# Substitutions in a minibinder against a DUF5678 domain-containing protein

The target is a DUF5678 domain-containing protein from unclassified Candidatus Altiarchaeales.

Target sequence: MESYLNIHEGALKDFREDVKYFIDHKDELTEKYPNNWVGIYHHRVVGVNKDLNTLIGDLAKHGISPGKAVVEYLSTKETIMIL

Starting minibinder: HLEETISYLKIALEYLKSDDPEDIKLAFYMIKNQIYDLFSGKNIKELAKDKKKIKELEKIRKKILKRLRKSDPKKAKEVEKLFEKLEKLLKKNQ

Predicted structure:
């Protein structure tokens, strides 16, 4: 039980901090990049794209596992799920 | 890989057992990000071929939604919609 939590410990810490970064900057990011997908990694915007698959591919090209970065849609409308 | 996605969803499920709102929030973003990763064309096609992983994912979905509905019904509705979109994508690729 302890092993997989220990293996992912560093990545989970980074992800938690990036979630905080996203939440703290969400309004600013939405104003800058309305209706785009954004990738946050180590407290920075590392990708912006209107297409989710393209963003995920861009992150991978820069050595960033998509599951390790915070990826979120910056909707100008409250609570709309975009695909 | 699908194994890593399942592992992170299981970790998120453990965070949903917490009484700490920050852990619930973390789990919510973890779940959304793992589902977003599955929406990619490569990953969705891989998942669509793996009936064992689809069955495992369905079990995890039920547990996640059960817990999240108790903690935050609005977040649960959002995650439920994401799982519904995933199911539709799987059917298109089968």
């Amino acid at each position: 039980m302890e092993s997989y939590l220990n293996i992912h410990e560093g990545a989970l810490k980074d992800f938690r901090e990036d979630v905080k970064y996203f939440i703290d900057h969400k309004d600013e990011l939405t104003e800058k990049y309305p209706n785009n997908w954004v990738g946050i990694y180590h407290h920075r915007v590392v990708g912006v794209n209107k297409d989710l698959n393209t963003l995920i591919g861009d992150l991978a090209k820069h050595g960033i596992s998509p599951g390790k970065a915070v990826v979120e849609y910056l909707s100008t409308k409250e609570t709309i799920m975009i695909l | 890989h699908l194994e890593e996605t399942i592992s992170y969803l299981k970790i998120a499920l453990e965070y949903l057992k917490s009484d700490d709102p920050e852990d619930i929030k973390l789990a919510f973003y973890m779940i959304k990000n793992q589902i977003y990763d599955l929406f990619s064309g490569k990953n969705i096609k891989e998942l669509a071929k793996d009936k064992k992983k689809i069955k495992e994912l369905e079990k995890i979905r039920k547990k996640i939604l059960k817990r999240l509905r108790k903690s935050d019904p609005k977040k649960a509705k959002e995650v439920e919609k994401l799982f519904e979109k995933l199911e539709k994508l799987l059917k298109k690729n089968q």

All structures and outcomes here are computed predictions, with no affinity measurements behind them.

## Round 1: p.Tyr8Ala + p.Lys32Arg

Tyr8, on the binder's helix 1, hydrogen-bonds to target His8 and leans on target Leu12 and Lys68. Lys32, on helix 2, forms a salt bridge with target Glu72. The variant underperforms the starting design in silico, so the start remains the baseline.

Arg32 keeps the bridge, but Ala8 makes no lasting contact, and binder Glu4 loses its bridge to target Lys68. Removing the ring is the likelier cost.

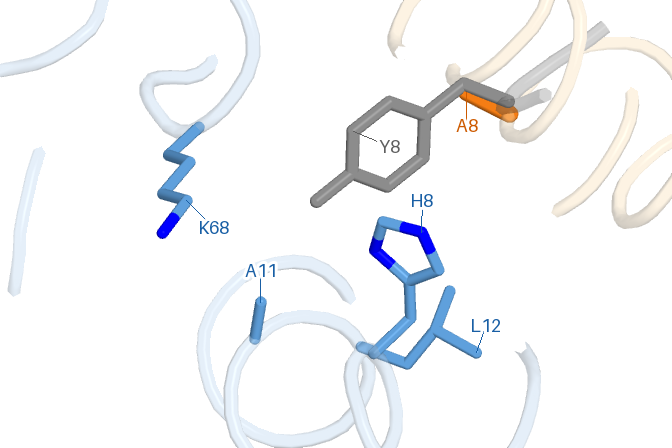
Binder p.Tyr8Ala near target His8, Leu12 and Lys68, with the old side chain gray, the new one orange and target residues blue. Throughout, dashed lines are the polar contacts of just the one model drawn; the text counts only contacts that most of the models share.

## Round 2: p.Gln34Phe + p.Lys74Tyr

Binder Gln34 (helix 2) grazes target Gly67, and Lys74 (helix 5) just reaches target Glu78 and Thr79. In silico, this pair underperforms the baseline and is dropped.

Phe34 settles against Gly67, and Tyr74 brushes target Leu83. Meanwhile, binder Glu4 and Tyr8 both let go of target Lys68, and Tyr8 leaves target Leu12, losses that may outweigh the new packing.

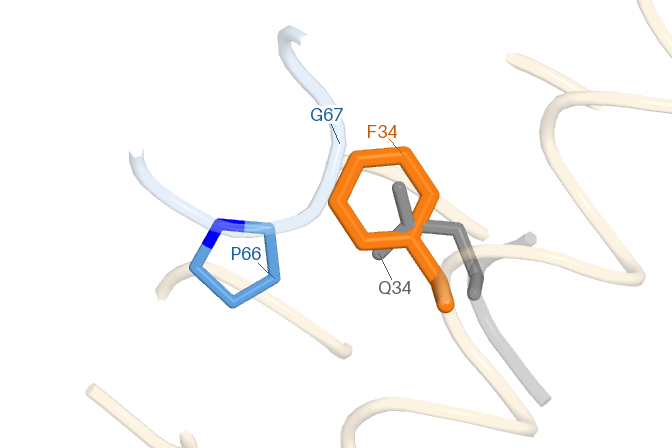
Binder p.Gln34Phe beside target Pro66 and Gly67.

## Round 3: p.Glu22Leu + p.Glu78Asp

Binder Glu22 (helix 2) skims target Arg16, while binder Glu78 (helix 5) sits near the like charge of target Glu72. The result underperforms in silico, and the baseline stands.

Leu22 finds no steady partner. Asp78 escapes the like charge but only grazes target Ile80, and binder Leu82 comes off target Met81. Any relief from repulsion seems too small to compensate.

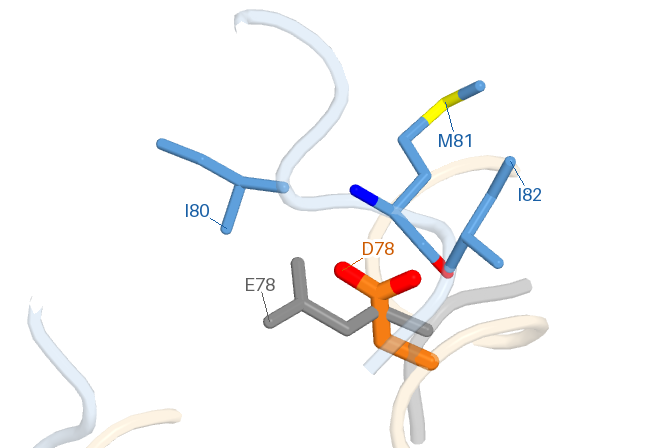
Binder p.Glu78Asp with target Ile80, Met81 and Ile82.

## Round 4: p.Tyr29Met + p.Tyr36Asn

Both tyrosines project from helix 2. Tyr29 lies across target Phe15, Val19, Phe22 and Ile23, and Tyr36 against target Trp37, Leu52 and Val71. Replacing them gives a design that underperforms by a wide margin in silico and is discarded.

No reliable complex emerges. Stripping large rings from both hydrophobic patches probably buries too little surface, though each substitution's share is unknown.

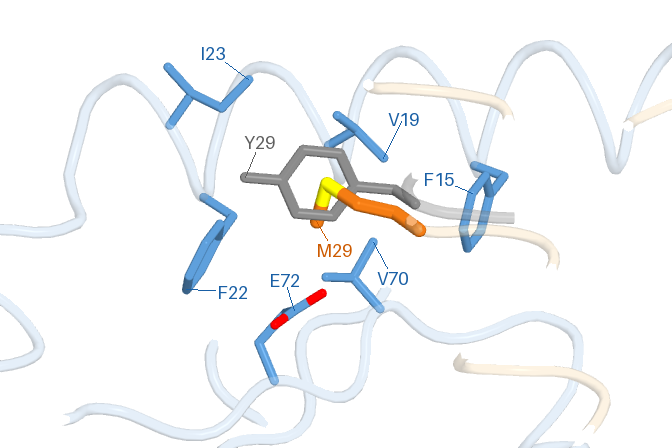
Binder p.Tyr29Met among target Phe15, Val19, Phe22 and Ile23.

## Round 5: p.Lys25Glu + p.Tyr36Arg

On helix 2, Lys25 rests against target Ile23, and Tyr36 covers the patch around target Trp37. The variant runs about level with the baseline in silico and is not adopted.

Glu25 still meets Ile23. Arg36 lies along target Trp37 and Leu52, hydrogen-bonds to the target backbone at Val71 and Ile82, and pairs with target Glu72. These polar gains may offset the missing ring and the packing lost by binder Asn33 and Phe39.

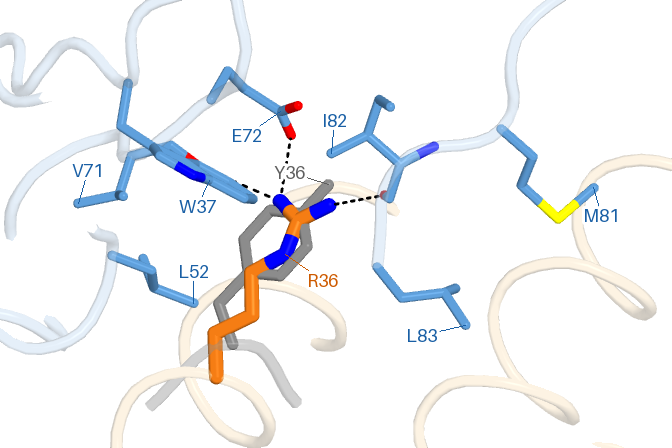
Binder p.Tyr36Arg with target Trp37, Leu52, Val71, Glu72 and Ile82.

## Round 6: p.Tyr8Arg + p.Tyr36Lys

Binder Tyr8 contacts target His8, Leu12 and Lys68, and Tyr36 contacts target Trp37, Leu52 and Val71. With both made cationic, the design heavily underperforms in silico and is set aside.

The binder cannot be placed with confidence. Since arginine appears tolerated at position 36, charge alone is a poor explanation there. Lysine may lack arginine's hydrogen-bonding reach, or losing Tyr8 may do the damage.

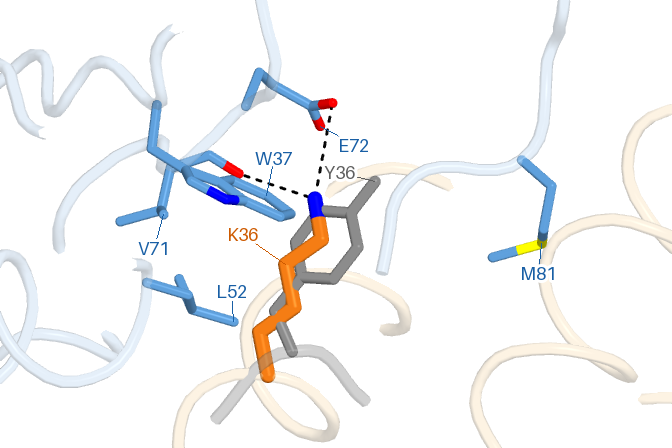
Binder p.Tyr36Lys near target Trp37, Leu52, Val71 and Glu72.

## Round 7: p.Glu4Tyr + p.Lys25Ile

Binder Glu4, on helix 1, forms a salt bridge with target Lys68, and Lys25 lies against target Ile23. This combination outperforms in silico and becomes the baseline.

The new tyrosine trades the bridge for contact with the target's own Tyr4, while Ile25 lightly meets target Val19 and Ile23. Either aromatic packing or an uncharged residue beside the hydrophobic patch could account for the gain.

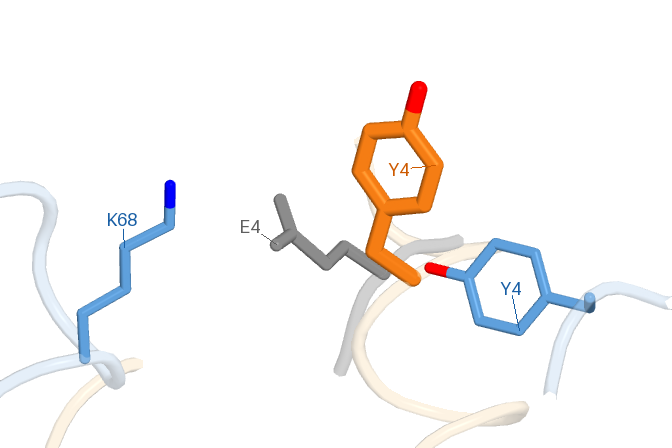
Binder p.Glu4Tyr with target Tyr4 and Lys68.

## Round 8: p.Tyr15Met + p.Phe39Tyr

Both binder residues are peripheral: Tyr15 (helix 1) grazes target Arg16, and Phe39 (helix 2) skirts target Leu52 and Asn53. Against the new baseline, the pair underperforms in silico and is dropped.

Met15 now engages target Leu12, Tyr39 engages target Leu52, and binder Leu26 reaches target Val19. These added contacts do not explain the result.

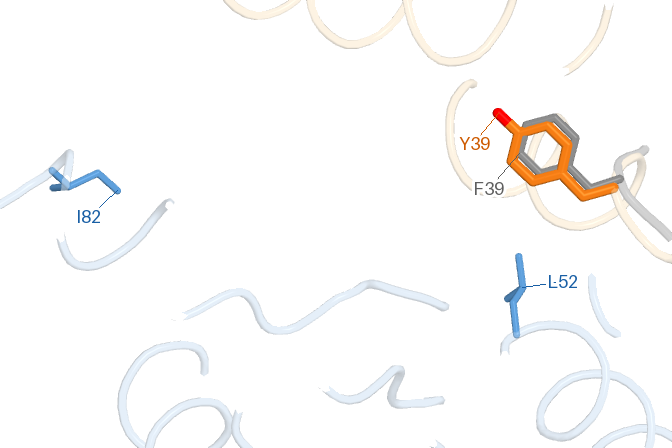
Binder p.Phe39Tyr near target Leu52 and Ile82.

## Round 9: p.Lys32Tyr + p.Ser40Thr

Binder Lys32 pairs with target Glu72, and Ser40, in the loop after helix 2, only just reaches target Asn53. In silico the variant underperforms severely, leaving the baseline unchanged.

Its binding mode is too uncertain to read. Tyrosine cannot supply the charge that lysine and arginine offer Glu72, so the lost bridge is a plausible cause, although a branched threonine could also disturb the loop.

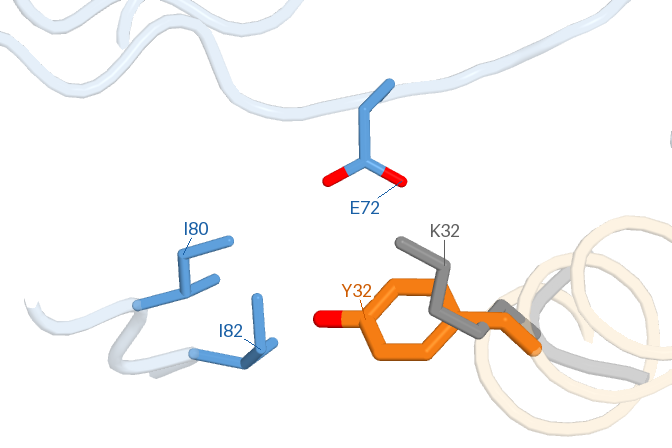
Binder p.Lys32Tyr, overlaid on the baseline's pose, with target Glu72, Ile80 and Ile82.

## Round 10: p.Glu22Asp + p.Tyr29Met

Binder Glu22 has marginal contact with target Arg16, while Tyr29 spans target Phe15, Val19, Phe22, Ile23 and Glu72. The substitutions underperform in silico, and neither is kept.

Asp22 holds no steady contact. Met29 retains most of the patch but misses Ile23, suggesting that a flexible hydrophobic chain only partly replaces a broad ring.

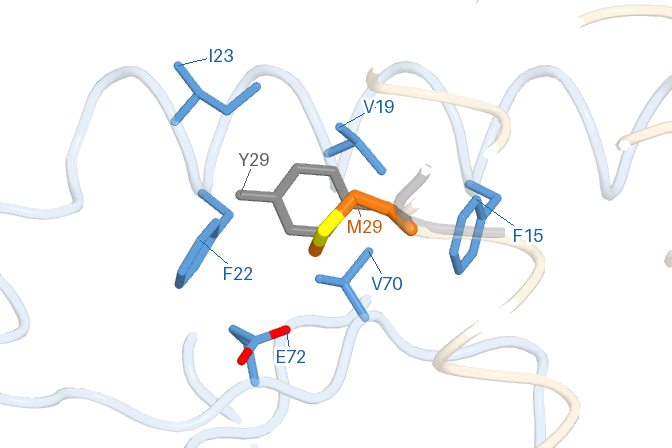
Binder p.Tyr29Met with target Phe15, Val19, Phe22, Ile23 and Glu72.

## Round 11: p.Tyr36Phe + p.Leu82Ala

In this baseline, binder Tyr36 hydrogen-bonds to target Glu72 besides covering its hydrophobic patch, and Leu82 (helix 5) touches target Ile82. The trimmed design underperforms in silico and is not retained.

Phe36 keeps the patch and adds target Leu83 but has no hydroxyl for Glu72, while Ala82 merely brushes Leu83. The missing hydrogen bond, the smaller helix 5 side chain or both may be responsible.

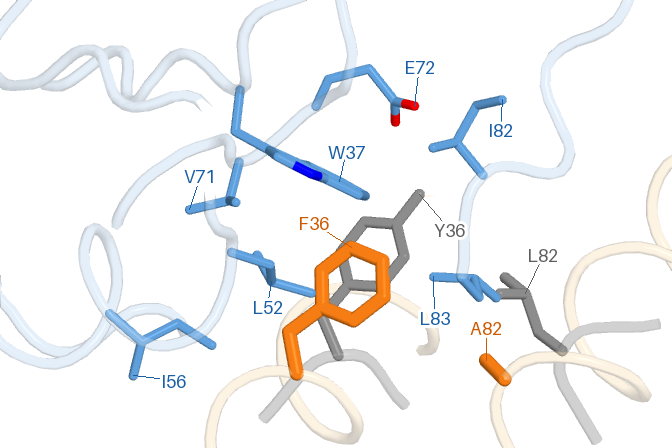
Binder p.Tyr36Phe + p.Leu82Ala with target Trp37, Leu52, Glu72, Ile82 and Leu83.

## Round 12: p.His1Ser + p.Asp37Met

His1, at the binder's N terminus, has no stable target contact, and Asp37, on helix 2, abuts target Pro66. The variant outperforms the baseline in silico, and both substitutions carry forward.

Ser1 stays free. Met37 reaches target Ile56, Pro66 and Val71, and binder Asn33 gains hydrogen bonds to the target backbone at Gly67 and Ala69. Replacing a carboxylate in nonpolar surroundings plausibly helps, though that change is not tested alone.

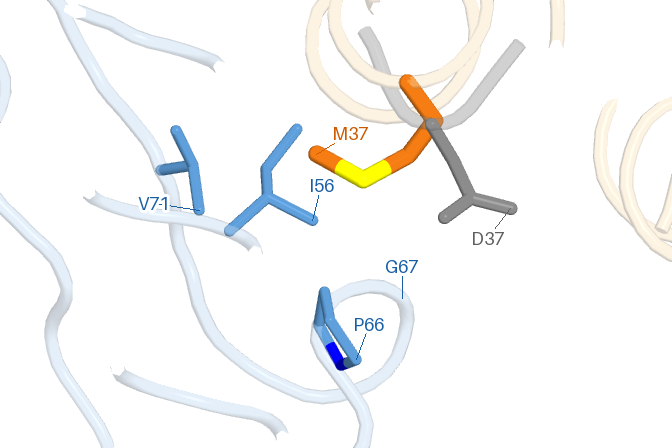
Binder p.Asp37Met among target Ile56, Pro66, Gly67 and Val71.

## Round 13: p.Tyr29Phe + p.Asn33Arg

Binder Tyr29 contacts target Val19, Phe22, Ile23 and Glu72. A helical turn away, Asn33 sits against target Phe15 and hydrogen-bonds to the target backbone at Gly67, Ala69 and Val71. This pair greatly underperforms in silico and is discarded.

Phe29 still covers the patch. Arg33 keeps only the Ala69 bond, and binder Met37 loses target Val71. The likelier problem is that a long arginine cannot reproduce the geometry of asparagine's compact amide.

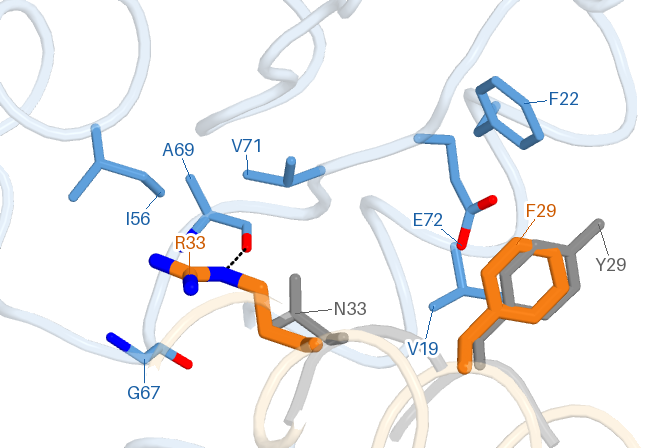
Binder p.Tyr29Phe + p.Asn33Arg with target Val19, Phe22, Gly67, Ala69 and Val71.

## Round 14: p.Leu26Lys + p.Asn33Phe

Leu26, on helix 2, nestles against target Phe15 and Arg16, while binder Asn33 makes the backbone bonds just described. The design underperforms sharply in silico, so the baseline holds.

No trustworthy arrangement is predicted. Phenylalanine's side chain cannot make those hydrogen bonds, and Lys26 would bring positive charge beside Arg16. Either could disrupt the interface.

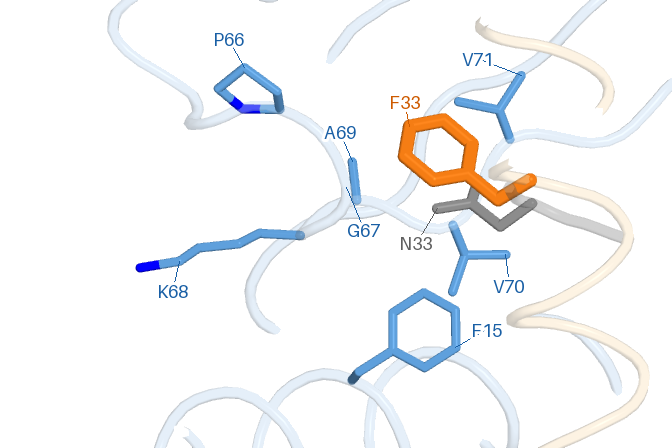
Binder p.Asn33Phe near target Phe15 and the stretch from Pro66 to Val71.

## Round 15: p.Ser7Phe + p.Ile11Leu

On helix 1, Ser7 grazes target Tyr4, and Ile11 lightly contacts target Tyr4 and Leu12. In silico there is little to separate the variant from the baseline, which stays.

Phe7 lies against target Tyr4 and His8, and Leu11 against target Leu5 and Leu12. Extra packing near the target's N terminus apparently brings little net benefit here.

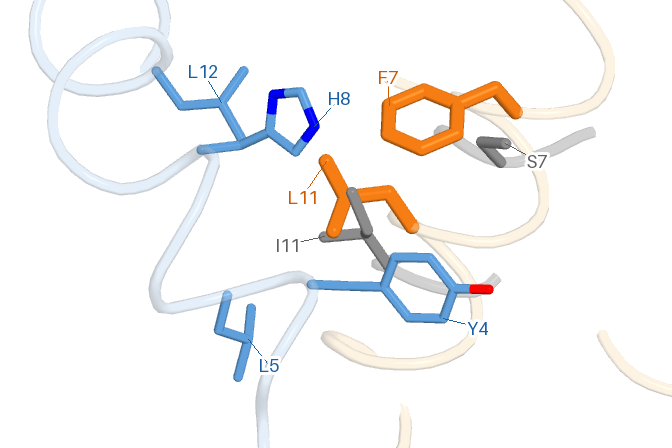
Binder p.Ser7Phe + p.Ile11Leu with target Tyr4, Leu5, His8 and Leu12.

## Round 16: p.Lys10Arg + p.Asp23Asn

Binder Lys10 (helix 1) has no persistent partner, and Asp23 (helix 2) forms a salt bridge with target Arg16. The pair roughly matches the baseline in silico and is not carried forward.

Arg10 remains unengaged, while Asn23 hydrogen-bonds to Arg16. A neutral acceptor seems to be enough at this site.

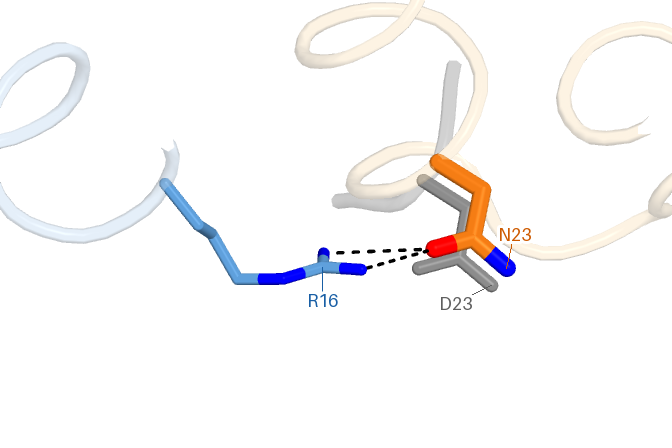
Binder p.Asp23Asn beside target Arg16.

## Round 17: p.Asp23Glu + p.Tyr29Asn

Binder Asp23 pairs with target Arg16, and Tyr29 lies over target Val19, Phe22, Ile23 and Glu72. By a large margin, the variant underperforms in silico, and it is dropped.

Glu23 preserves the bridge, but Asn29 holds only Val19, and binder Asn33 loses its bond to target Gly67. Leaving the hydrophobic patch largely uncovered is the probable cause.

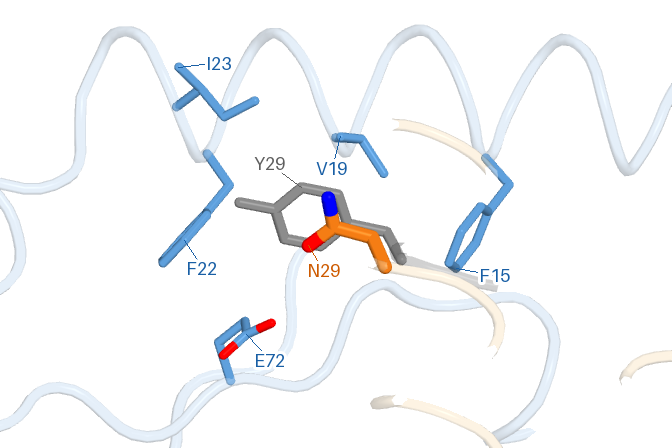
Binder p.Tyr29Asn with target Phe15, Val19, Phe22 and Ile23.

## Round 18: p.Tyr4Glu + p.Tyr15Trp

Binder Tyr4, which here reverts to glutamate, now only skims target Gly67 and Lys68, while Tyr15 rests on target Leu12. The design outperforms the baseline in silico and replaces it.

Glu4 sits loosely by Lys68 without its original salt bridge, and Trp15 stays on Leu12. Binder Ile11 joins it there, Leu26 gains target Val19, and Gln34 hydrogen-bonds to the backbone of target Gly67. The larger ring may help seat both helices, but the reversion could contribute too.

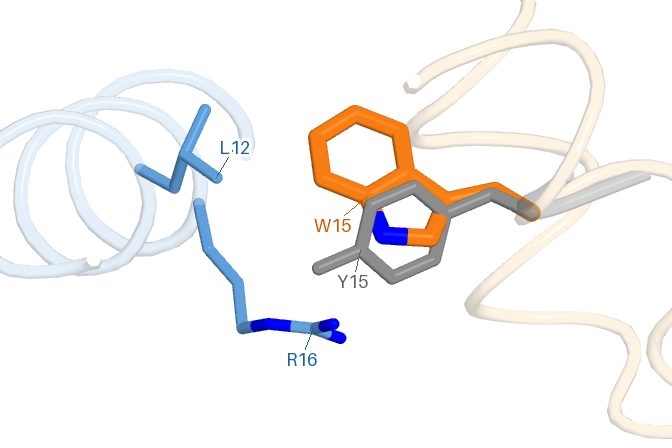
Binder p.Tyr15Trp near target Leu12 and Arg16.

## The design with p.His1Ser + p.Tyr15Trp + p.Lys25Ile + p.Asp37Met

The round 18 design is the best overall and far outperforms the start in silico, with a confidently predicted interface.

Final sequence: SLEETISYLKIALEWLKSDDPEDIILAFYMIKNQIYMLFSGKNIKELAKDKKKIKELEKIRKKILKRLRKSDPKKAKEVEKLFEKLEKLLKKNQ

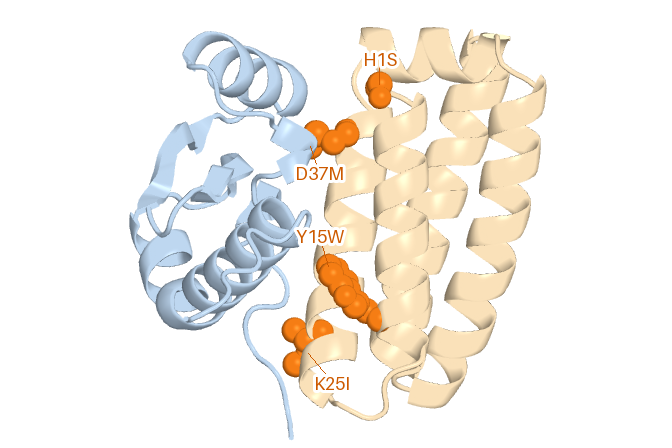
The whole final complex, with the target pale blue, the binder pale orange and side chains that differ from the start as orange spheres.

## What this target wants from a binder

The predictions favor an interface carried by binder helix 2, although paired substitutions make each positional preference an inference. Position 29 wants a broad aromatic ring over target Phe15, Val19, Phe22 and Ile23. Position 33 wants asparagine, bonded to the target backbone at Gly67, Ala69 and Val71. At position 36, tyrosine covers target Trp37 and Leu52 while reaching Glu72, and arginine appears a workable alternative. Methionine at position 37 suits the nonpolar surface of target Ile56, Pro66 and Val71.

Around this core, the predictions favor a positive charge at binder position 32 for target Glu72, an acceptor at 23 for target Arg16, and nonpolar residues at 25 and 26. Helix 1 contributes Tyr8, Ile11 and Trp15 around target Leu12.

The changes to avoid, judging by predicted binding, are small polar residues at binder positions 29 or 36, bulky ones at 33, and loss of the ring at 8 or the charge at 32. Lysine at 26 or 36 is also suspect, and extra contacts at the rim do not by themselves predict tighter binding.